# Mutations at the interface of a nanobody and a response regulatory domain

The surface covered by this nanobody combines β-strand, flanking helices and adjoining loops, with hydrophobic side chains lying among charged ones. It belongs to a response regulatory domain-containing protein from Actinomycetes. The structures and binding effects described here, however plausible, are computed rather than measured.

Target sequence: MTNVLVLGRERHLVDASIAIITENGFQAIGVTRDEEAFALLDTGQFAAVLVGSGVEFASRPPVKRHAAPHGTVVLEARRVPMQTVQEHVRDEIVPQLRQL

Starting nanobody: QVQLVETGGGLVQPGGSLRLSCTASGFTISTYSTNWVRQAPGKGLEWLSGIAGPINITYYADSVKGRFTISRDNAKNTLYLQMNSLQPDDTAVYFCAKNKGYGFSEGRVDISDFYWGQGTQVTVSS

Here is the predicted structure of the unmutated complex.
Amino acid sequence: MTNVLVLGRERHLVDASIAIITENGFQAIGVTRDEEAFALLDTGQFAAVLVGSGVEFASRPPVKRHAAPHGTVVLEARRVPMQTVQEHVRDEIVPQLRQL
Amino acid sequence: QVQLVETGGGLVQPGGSLRLSCTASGFTISTYSTNWVRQAPGKGLEWLSGIAGPINITYYADSVKGRFTISRDNAKNTLYLQMNSLQPDDTAVYFCAKNKGYGFSEGRVDISDFYWGQGTQVTVSS
């Protein structure tokens, strides 16, 4: 089973993303704080981390540094006009997860 | 409705063991992060242990590491805490707590982040 970490700032958006990811056959956990994401990434048990569009630029290099030693793929959500978070995750993120 | 019901508390002598159970309803225990938290008399909430959602990663506070074991039985929708080598300062009300949504916590207790059970009393005394 492919494990996915979701890091975002708004709990409800993180939860909406995970609902779609889980519906598509993955296991996922969501966090809103960088320290929580680092602790989970450091276990080496995640194939991917989805970084929400609301995550600050300064937080992104440390996420990548914690993911890299374990081969965890960093996926960065984009704010796309005319798309909901659920549509973005379903249409653009899930297909990338299936290629892992 | 999310509900959590703790059982298995009681009086035990120092050095003894107890197994606490938390029967969940309104959600699937294998999908969400669940935790044990305790409150000793006159003290604040102390996070003890958790299971990280469907990934089954377990975490423990230093104060209980090596003595307590968290587990779950997905078929019974039940979370467990096996407590060994109990000492008087383990005396507390023990709570089962579900992270709201797909959240995760390690070592931090913000009351509003959880759905809570009613608690079960554990007393370690001669």

Numbering is sequential along each chain and follows no antibody scheme. Initially, the binder's CDR2 loop lays Pro54, Ile55 and Ile57 across a target patch that includes Gln27, Ile29 and Phe46. From CDR3, Tyr102 meets the target helix bearing Asp15, Phe104 covers target Ile29, Val31 and Leu40, and Arg108 pairs with target Glu36. Each variant derives from the best design so far, called the parent.

## Gly53 to Tyr

With Gly53 mutated to Tyr, the interface is predicted to become much weaker. This CDR2 glycine only grazes target Ile29, and the variant cannot be placed reliably on the target. The loop may lack room for an aromatic ring, or need a backbone conformation that favors glycine.

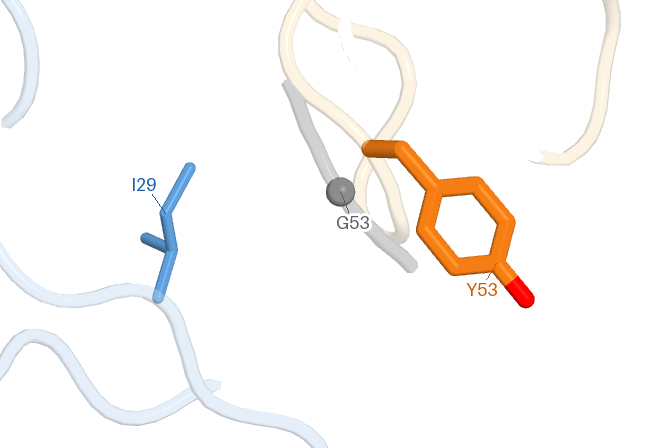
Gly53 to Tyr beside target Ile29, with the old side chain in gray, the new in orange and the target in blue. In every panel, a dashed line is a polar contact in that particular model; the description keeps to bonds found in a majority of the models.

## Pro54 to Asn and Ile55 to Tyr

Mutating Pro54 to Asn and Ile55 to Tyr makes predicted binding much weaker. Pro54 rests on target Gln27 and hydrogen-bonds to it through the backbone, while Ile55 sits among target Asn3, Ile29 and Phe46. No dependable arrangement emerges for the variant, so a looser loop and an oversized ring are both possible causes.

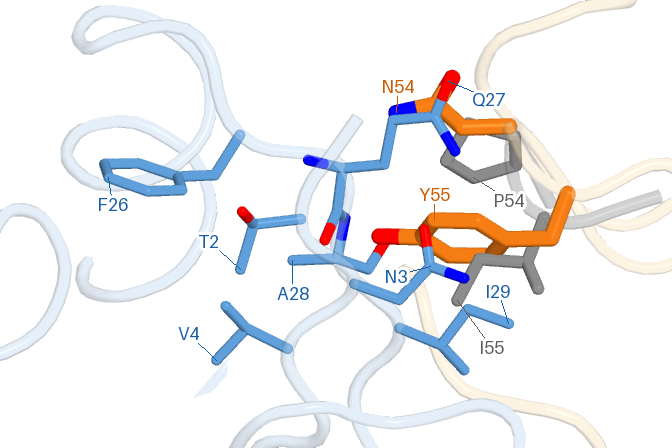
Pro54 to Asn and Ile55 to Tyr, overlaid on the parent's pose near target Asn3, Gln27 and Ile29.

## Tyr59 to Val and Phe104 to Leu

If the binder acquires Tyr59 to Val and Phe104 to Leu, the complex is expected to be less stable. Tyr59, in CDR2, brushes target Ala39, Leu40 and Thr43, whereas valine reaches only Leu40. Leu104 retains target Leu40 and forms a backbone hydrogen bond with Gly30, but gives up the packing against Ile29 and Val31. Binder Ile55 gains contact with target Gln27 and Ala28, apparently too little to offset the smaller side chains.

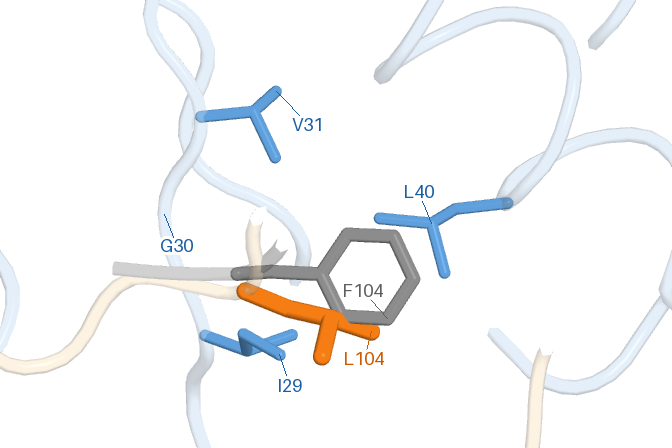
Phe104 to Leu among target Ile29, Gly30, Val31 and Leu40.

## Ala52 to Ile and Arg108 to Asp

The variant carrying Ala52 to Ile and Arg108 to Asp is a much weaker predicted binder, with no well-defined placement. Ala52, in CDR2, lightly touches target Ile29 and Leu40, where a branched side chain might crowd the interface. Aspartate also puts a negative charge where Arg108 forms a salt bridge with target Glu36. Either mutation could be responsible.

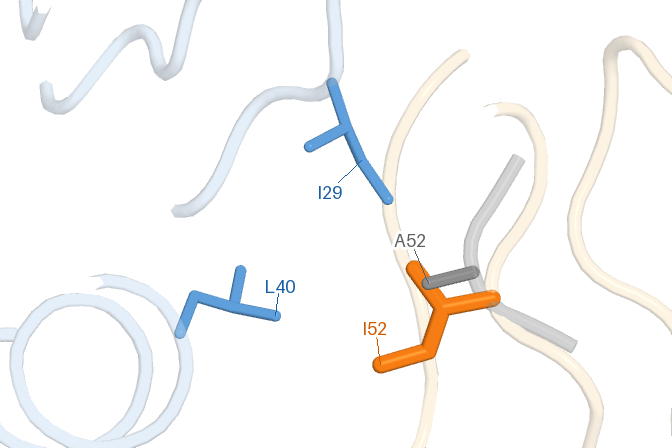
Ala52 to Ile beside target Ile29 and Leu40.

## Pro54 to Leu and Gly103 to His

Under Pro54 to Leu and Gly103 to His, the modelled interface becomes much weaker. The variant removes the proline lying against target Gln27 and adds a ring in CDR3 where glycine skims target Arg11, Asp15 and Gly30. Its binding geometry is uncertain, so contacts cannot apportion the loss.

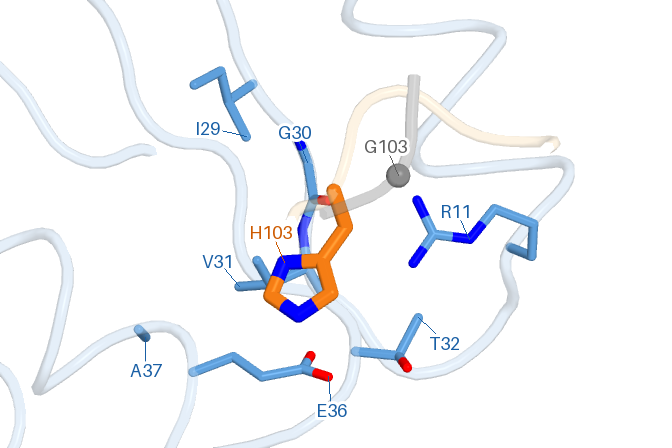
Gly103 to His, overlaid on the parent's pose near target Arg11, Gly30 and Val31.

## Pro54 to Ser

Pro54 to Ser alone makes predicted binding weaker. No reliable structure shows whether serine keeps the contacts with target Gln27. Since any residue can offer a backbone carbonyl, the result suggests that proline contributes through its ring, by packing or by restraining the loop.

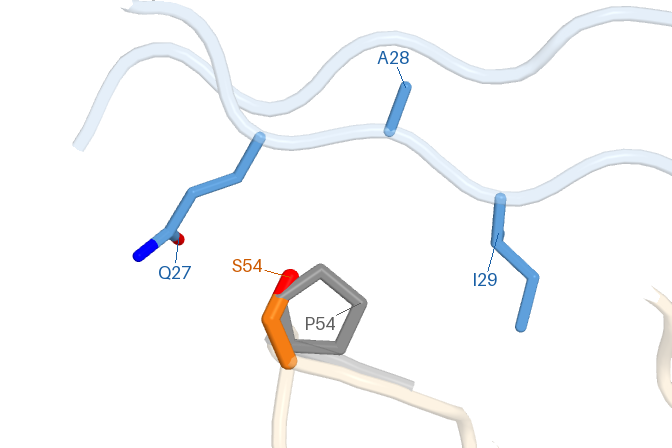
Pro54 to Ser alongside target Gln27, Ala28 and Ile29.

## Ile57 to Arg and Tyr59 to Ala

Once the binder acquires Ile57 to Arg and Tyr59 to Ala, the computed complex is much less stable and lacks a settled orientation. In the parent, Ile57 lies against target Thr43, Gln45 and Phe46. Arginine may bring an unsatisfied charge to this partly nonpolar patch, while alanine probably withdraws from target Ala39 and Leu40.

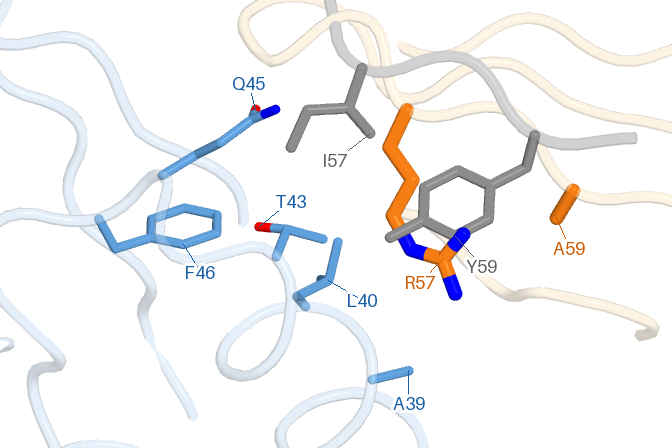
Ile57 to Arg and Tyr59 to Ala near target Ala39, Leu40, Thr43, Gln45 and Phe46.

## Gly103 to Gln and Arg108 to Pro

With Gly103 to Gln and Arg108 to Pro, the variant is a stronger predicted binder than its parent. Where glycine makes only glancing contact, Gln103 lies against target Arg11 and hydrogen-bonds to Asp15, a pairing suited to a neutral amide. Pro108 loses the salt bridge to target Glu36 but removes a positive charge from beside Arg33.

Elsewhere, binder Tyr59 gains packing and a hydrogen bond to the backbone at target Ala39, and Phe104 trades contact with target Leu40 for a backbone hydrogen bond to Gly30. Either mutation may contribute, and both are carried forward.

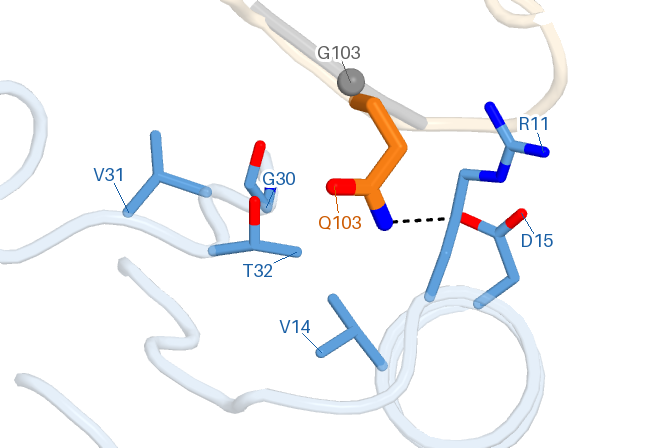
Gly103 to Gln among target Arg11, Val14, Asp15 and Gly30.

## Tyr102 to Gly and Ser105 to Arg

Under Tyr102 to Gly and Ser105 to Arg, the interface is predicted to weaken greatly. Tyr102 packs against target Asp15, Ile18 and Ala19, and its backbone hydrogen-bonds to Asp15 and Gly30, whereas Ser105 scarcely reaches target Glu36. Losing the ring is a plausible cause, but the variant has no trustworthy placement and arginine may share responsibility.

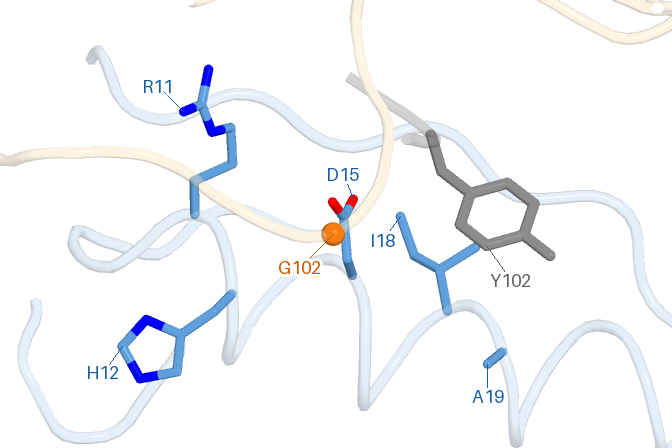
Tyr102 to Gly, overlaid on the parent's pose near target Asp15, Ile18 and Ala19.

## Ile57 to Trp

Ile57 to Trp makes computed binding much weaker. Tryptophan keeps contact with target Thr43 but leaves Gln45 and Phe46 for Ala39 and Leu40. Binder Tyr59 loses its packing on those same residues, along with its hydrogen bond to Ala39. The large indole thus seems to vacate one patch and displace a neighbor from another.

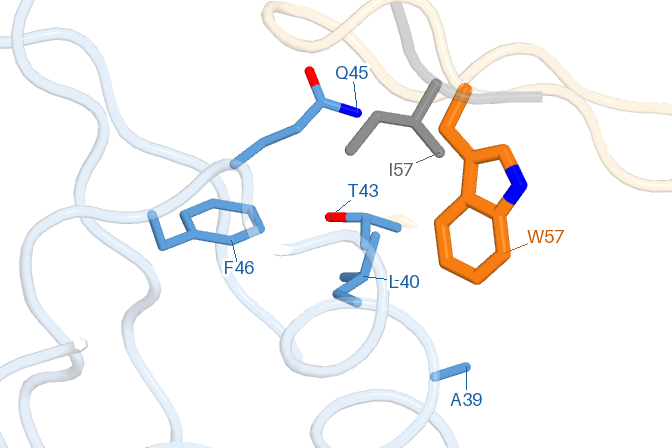
Ile57 to Trp among target Ala39, Leu40, Thr43, Gln45 and Phe46.

## Glu106 to Arg

If the binder acquires Glu106 to Arg, the complex is expected to be more stable. This CDR3 glutamate hydrogen-bonds through its backbone to target Arg33 and Glu36, bringing two acidic residues together. Arginine instead lies along Glu36 and forms a salt bridge with it, while binder Ile57 gains contact with target Leu40. Better charge matching and added packing probably both help, and this variant becomes the parent.

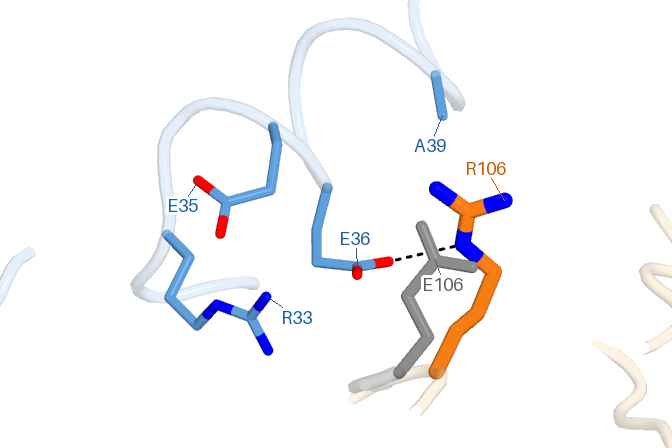
Glu106 to Arg near target Arg33, Glu35, Glu36 and Ala39.

## Ala52 to Leu and Tyr102 to Arg

The variant combining Ala52 to Leu and Tyr102 to Arg is a much weaker predicted binder, and its position on the target is unresolved. Leucine adds bulk near target Ile29 and Leu40, as isoleucine does. Arginine, although long, may be a poor substitute for an aromatic ring against nonpolar target Ile18 and Ala19.

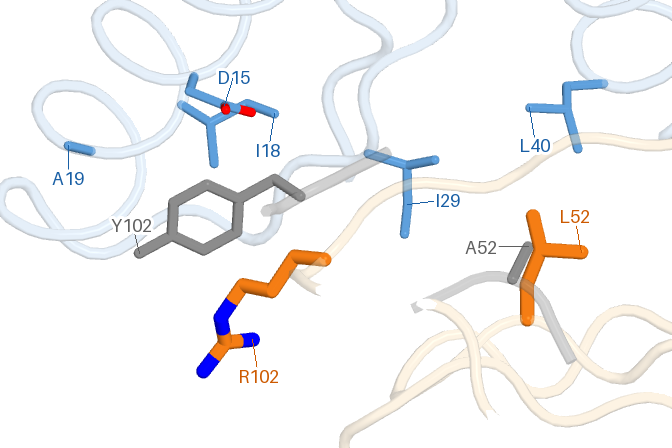
Ala52 to Leu and Tyr102 to Arg with target Asp15, Ile18, Ala19, Ile29 and Leu40.

## Gln103 to Gly and Arg106 to Glu

Under the reversions Gln103 to Gly and Arg106 to Glu, the modelled interface becomes much weaker. Only faint contacts with target Arg11, Asp15 and Glu36 remain at these positions. Binder Ile57 loses target Leu40, although Phe104 picks up Val31 and Leu40. Since Pro108 is still present, it evidently cannot sustain the parent's predicted affinity alone.

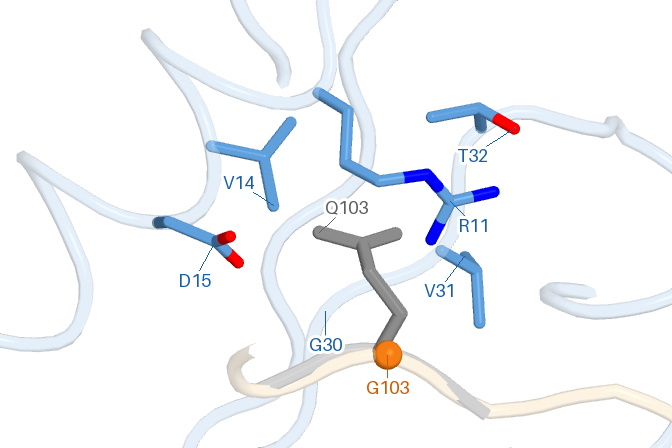
Gln103 to Gly among target Arg11, Val14, Asp15 and Gly30.

## Ile55 to Phe and Gly101 to Leu

Mutating Ile55 to Phe and Gly101 to Leu makes predicted binding much weaker and leaves no convincing bound arrangement. Like tyrosine, phenylalanine may fit poorly among target Asn3, Ile29 and Phe46. However, leucine could also distort CDR3 where Gly101 passes close to target Asp15.

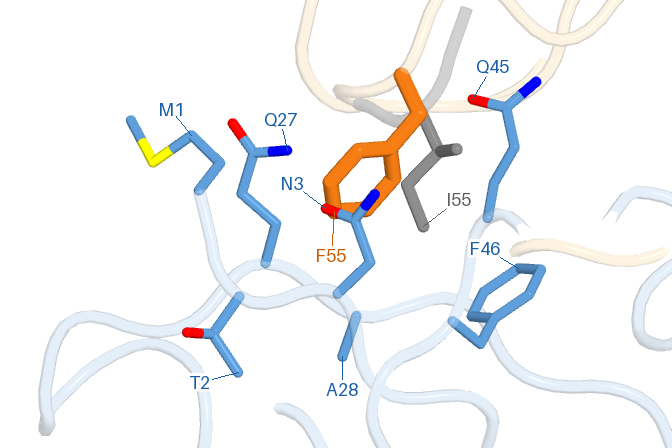
Ile55 to Phe, overlaid on the parent's pose near target Asn3, Gln27 and Phe46.

## Lys100 to His and Arg106 to Ser

Should the binder acquire Lys100 to His and Arg106 to Ser, the complex is predicted to be much less stable. Lys100, in CDR3, only brushes target Arg11, and histidine makes no persistent contact. Ser106 hydrogen-bonds to target Glu36 through its backbone but lacks arginine's packing and salt bridge. That loss may outweigh a new hydrogen bond from binder Gln103 to the backbone of target Arg11, although an effect of histidine cannot be excluded.

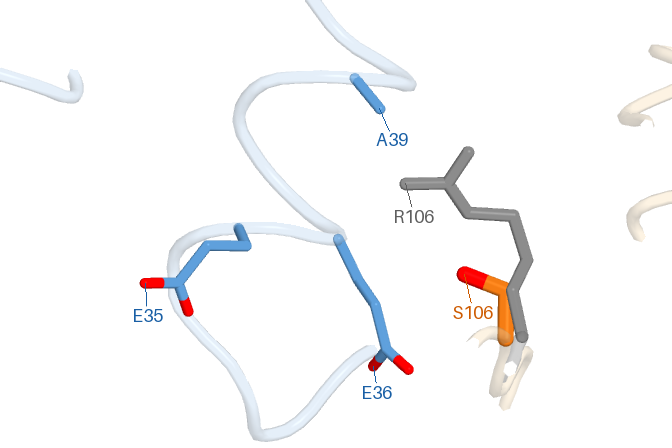
Arg106 to Ser near target Glu35, Glu36 and Ala39.

## Tyr59 to Phe and Ile111 to Glu

With Tyr59 to Phe and Ile111 to Glu, the variant is a much stronger predicted binder and becomes the parent. Phe59 keeps the packing against target Ala39 and Leu40 but loses tyrosine's hydrogen bonds to their backbone. Position 111, in CDR3, makes no lasting target contact before or after. Binder Ile55 gains target Ala28, while Arg106 loses its salt bridge with target Glu36. These contacts do not explain so large a gain, and neither mutation can be credited alone.

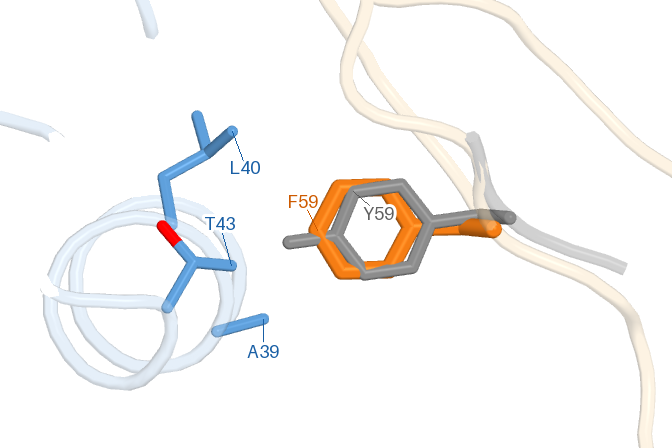
Tyr59 to Phe beside target Ala39, Leu40 and Thr43.

## Tyr102 to Trp and Gln103 to Asp

Under Tyr102 to Trp and Gln103 to Asp, the computed interface becomes weaker. Tryptophan reproduces tyrosine's contacts, and Asp103 exchanges the hydrogen bond to target Asp15 for a salt bridge with Arg11. Binder Arg106 regains its salt bridge with target Glu36, while Ile55 loses target Ala28. Repulsion between the new carboxylate and Asp15, or the bulk of the indole, may outweigh the added ion pairs.

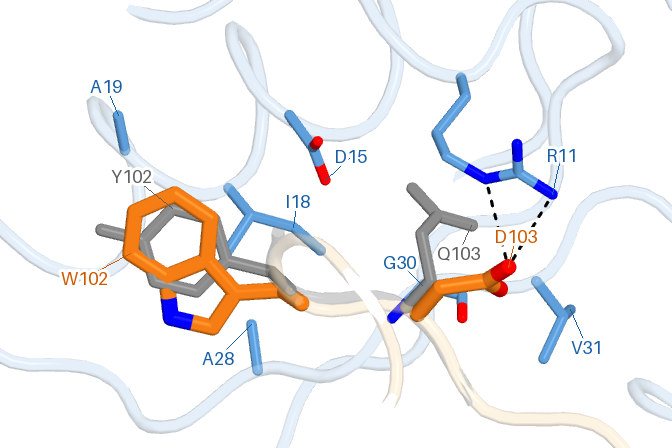
Tyr102 to Trp and Gln103 to Asp near target Arg11, Asp15, Ile18 and Ala19.

## The resulting design and the target's preferences

The best design carries Tyr59 to Phe, Gly103 to Gln, Glu106 to Arg, Arg108 to Pro and Ile111 to Glu. Its interface is modelled with confidence, and it is predicted to bind much more strongly than the starting nanobody.

Final sequence: QVQLVETGGGLVQPGGSLRLSCTASGFTISTYSTNWVRQAPGKGLEWLSGIAGPINITFYADSVKGRFTISRDNAKNTLYLQMNSLQPDDTAVYFCAKNKGYQFSRGPVDESDFYWGQGTQVTVSS

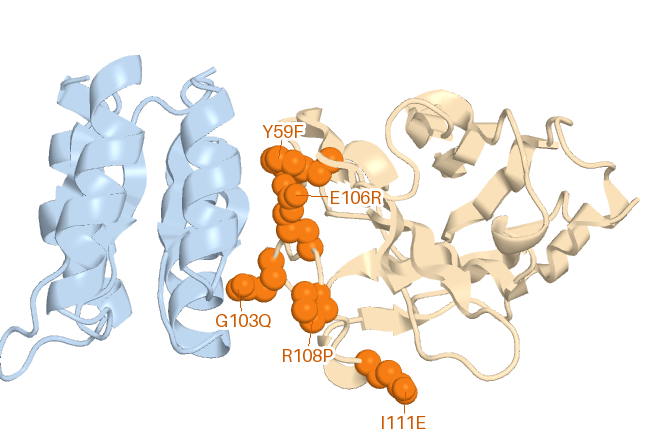
The whole final complex, with the target in pale blue, the binder in pale orange and side chains that differ from the start as orange spheres.

In CDR2, the predictions favor nonpolar side chains of matched size: proline at 54 against target Gln27, isoleucines at 55 and 57 around target Phe46, and an aromatic ring at 59 over target Ala39 and Leu40. In CDR3, they favor Tyr102 against target Ile18 and Ala19 and Phe104 against target Ile29, both with backbone hydrogen bonds to Gly30. The target's charged residues are met by a neutral amide at binder position 103, touching Arg11 and Asp15, and by arginine at 106, which lies along Glu36 with or without a salt bridge. Binder Asp113 also pairs with target Arg11, though no variant tests it.

The predictions disfavor serine at 54 and tryptophan at 57. Less certainly, because the evidence comes from paired mutations, they argue against bulk at 52 and 101, aromatic rings at 55, charge at 57, loss of the rings at 59, 102 and 104, and acid at 103. Single mutations support keeping glycine rather than tyrosine at 53 and avoiding glutamate at 106, beside the target's own Glu36.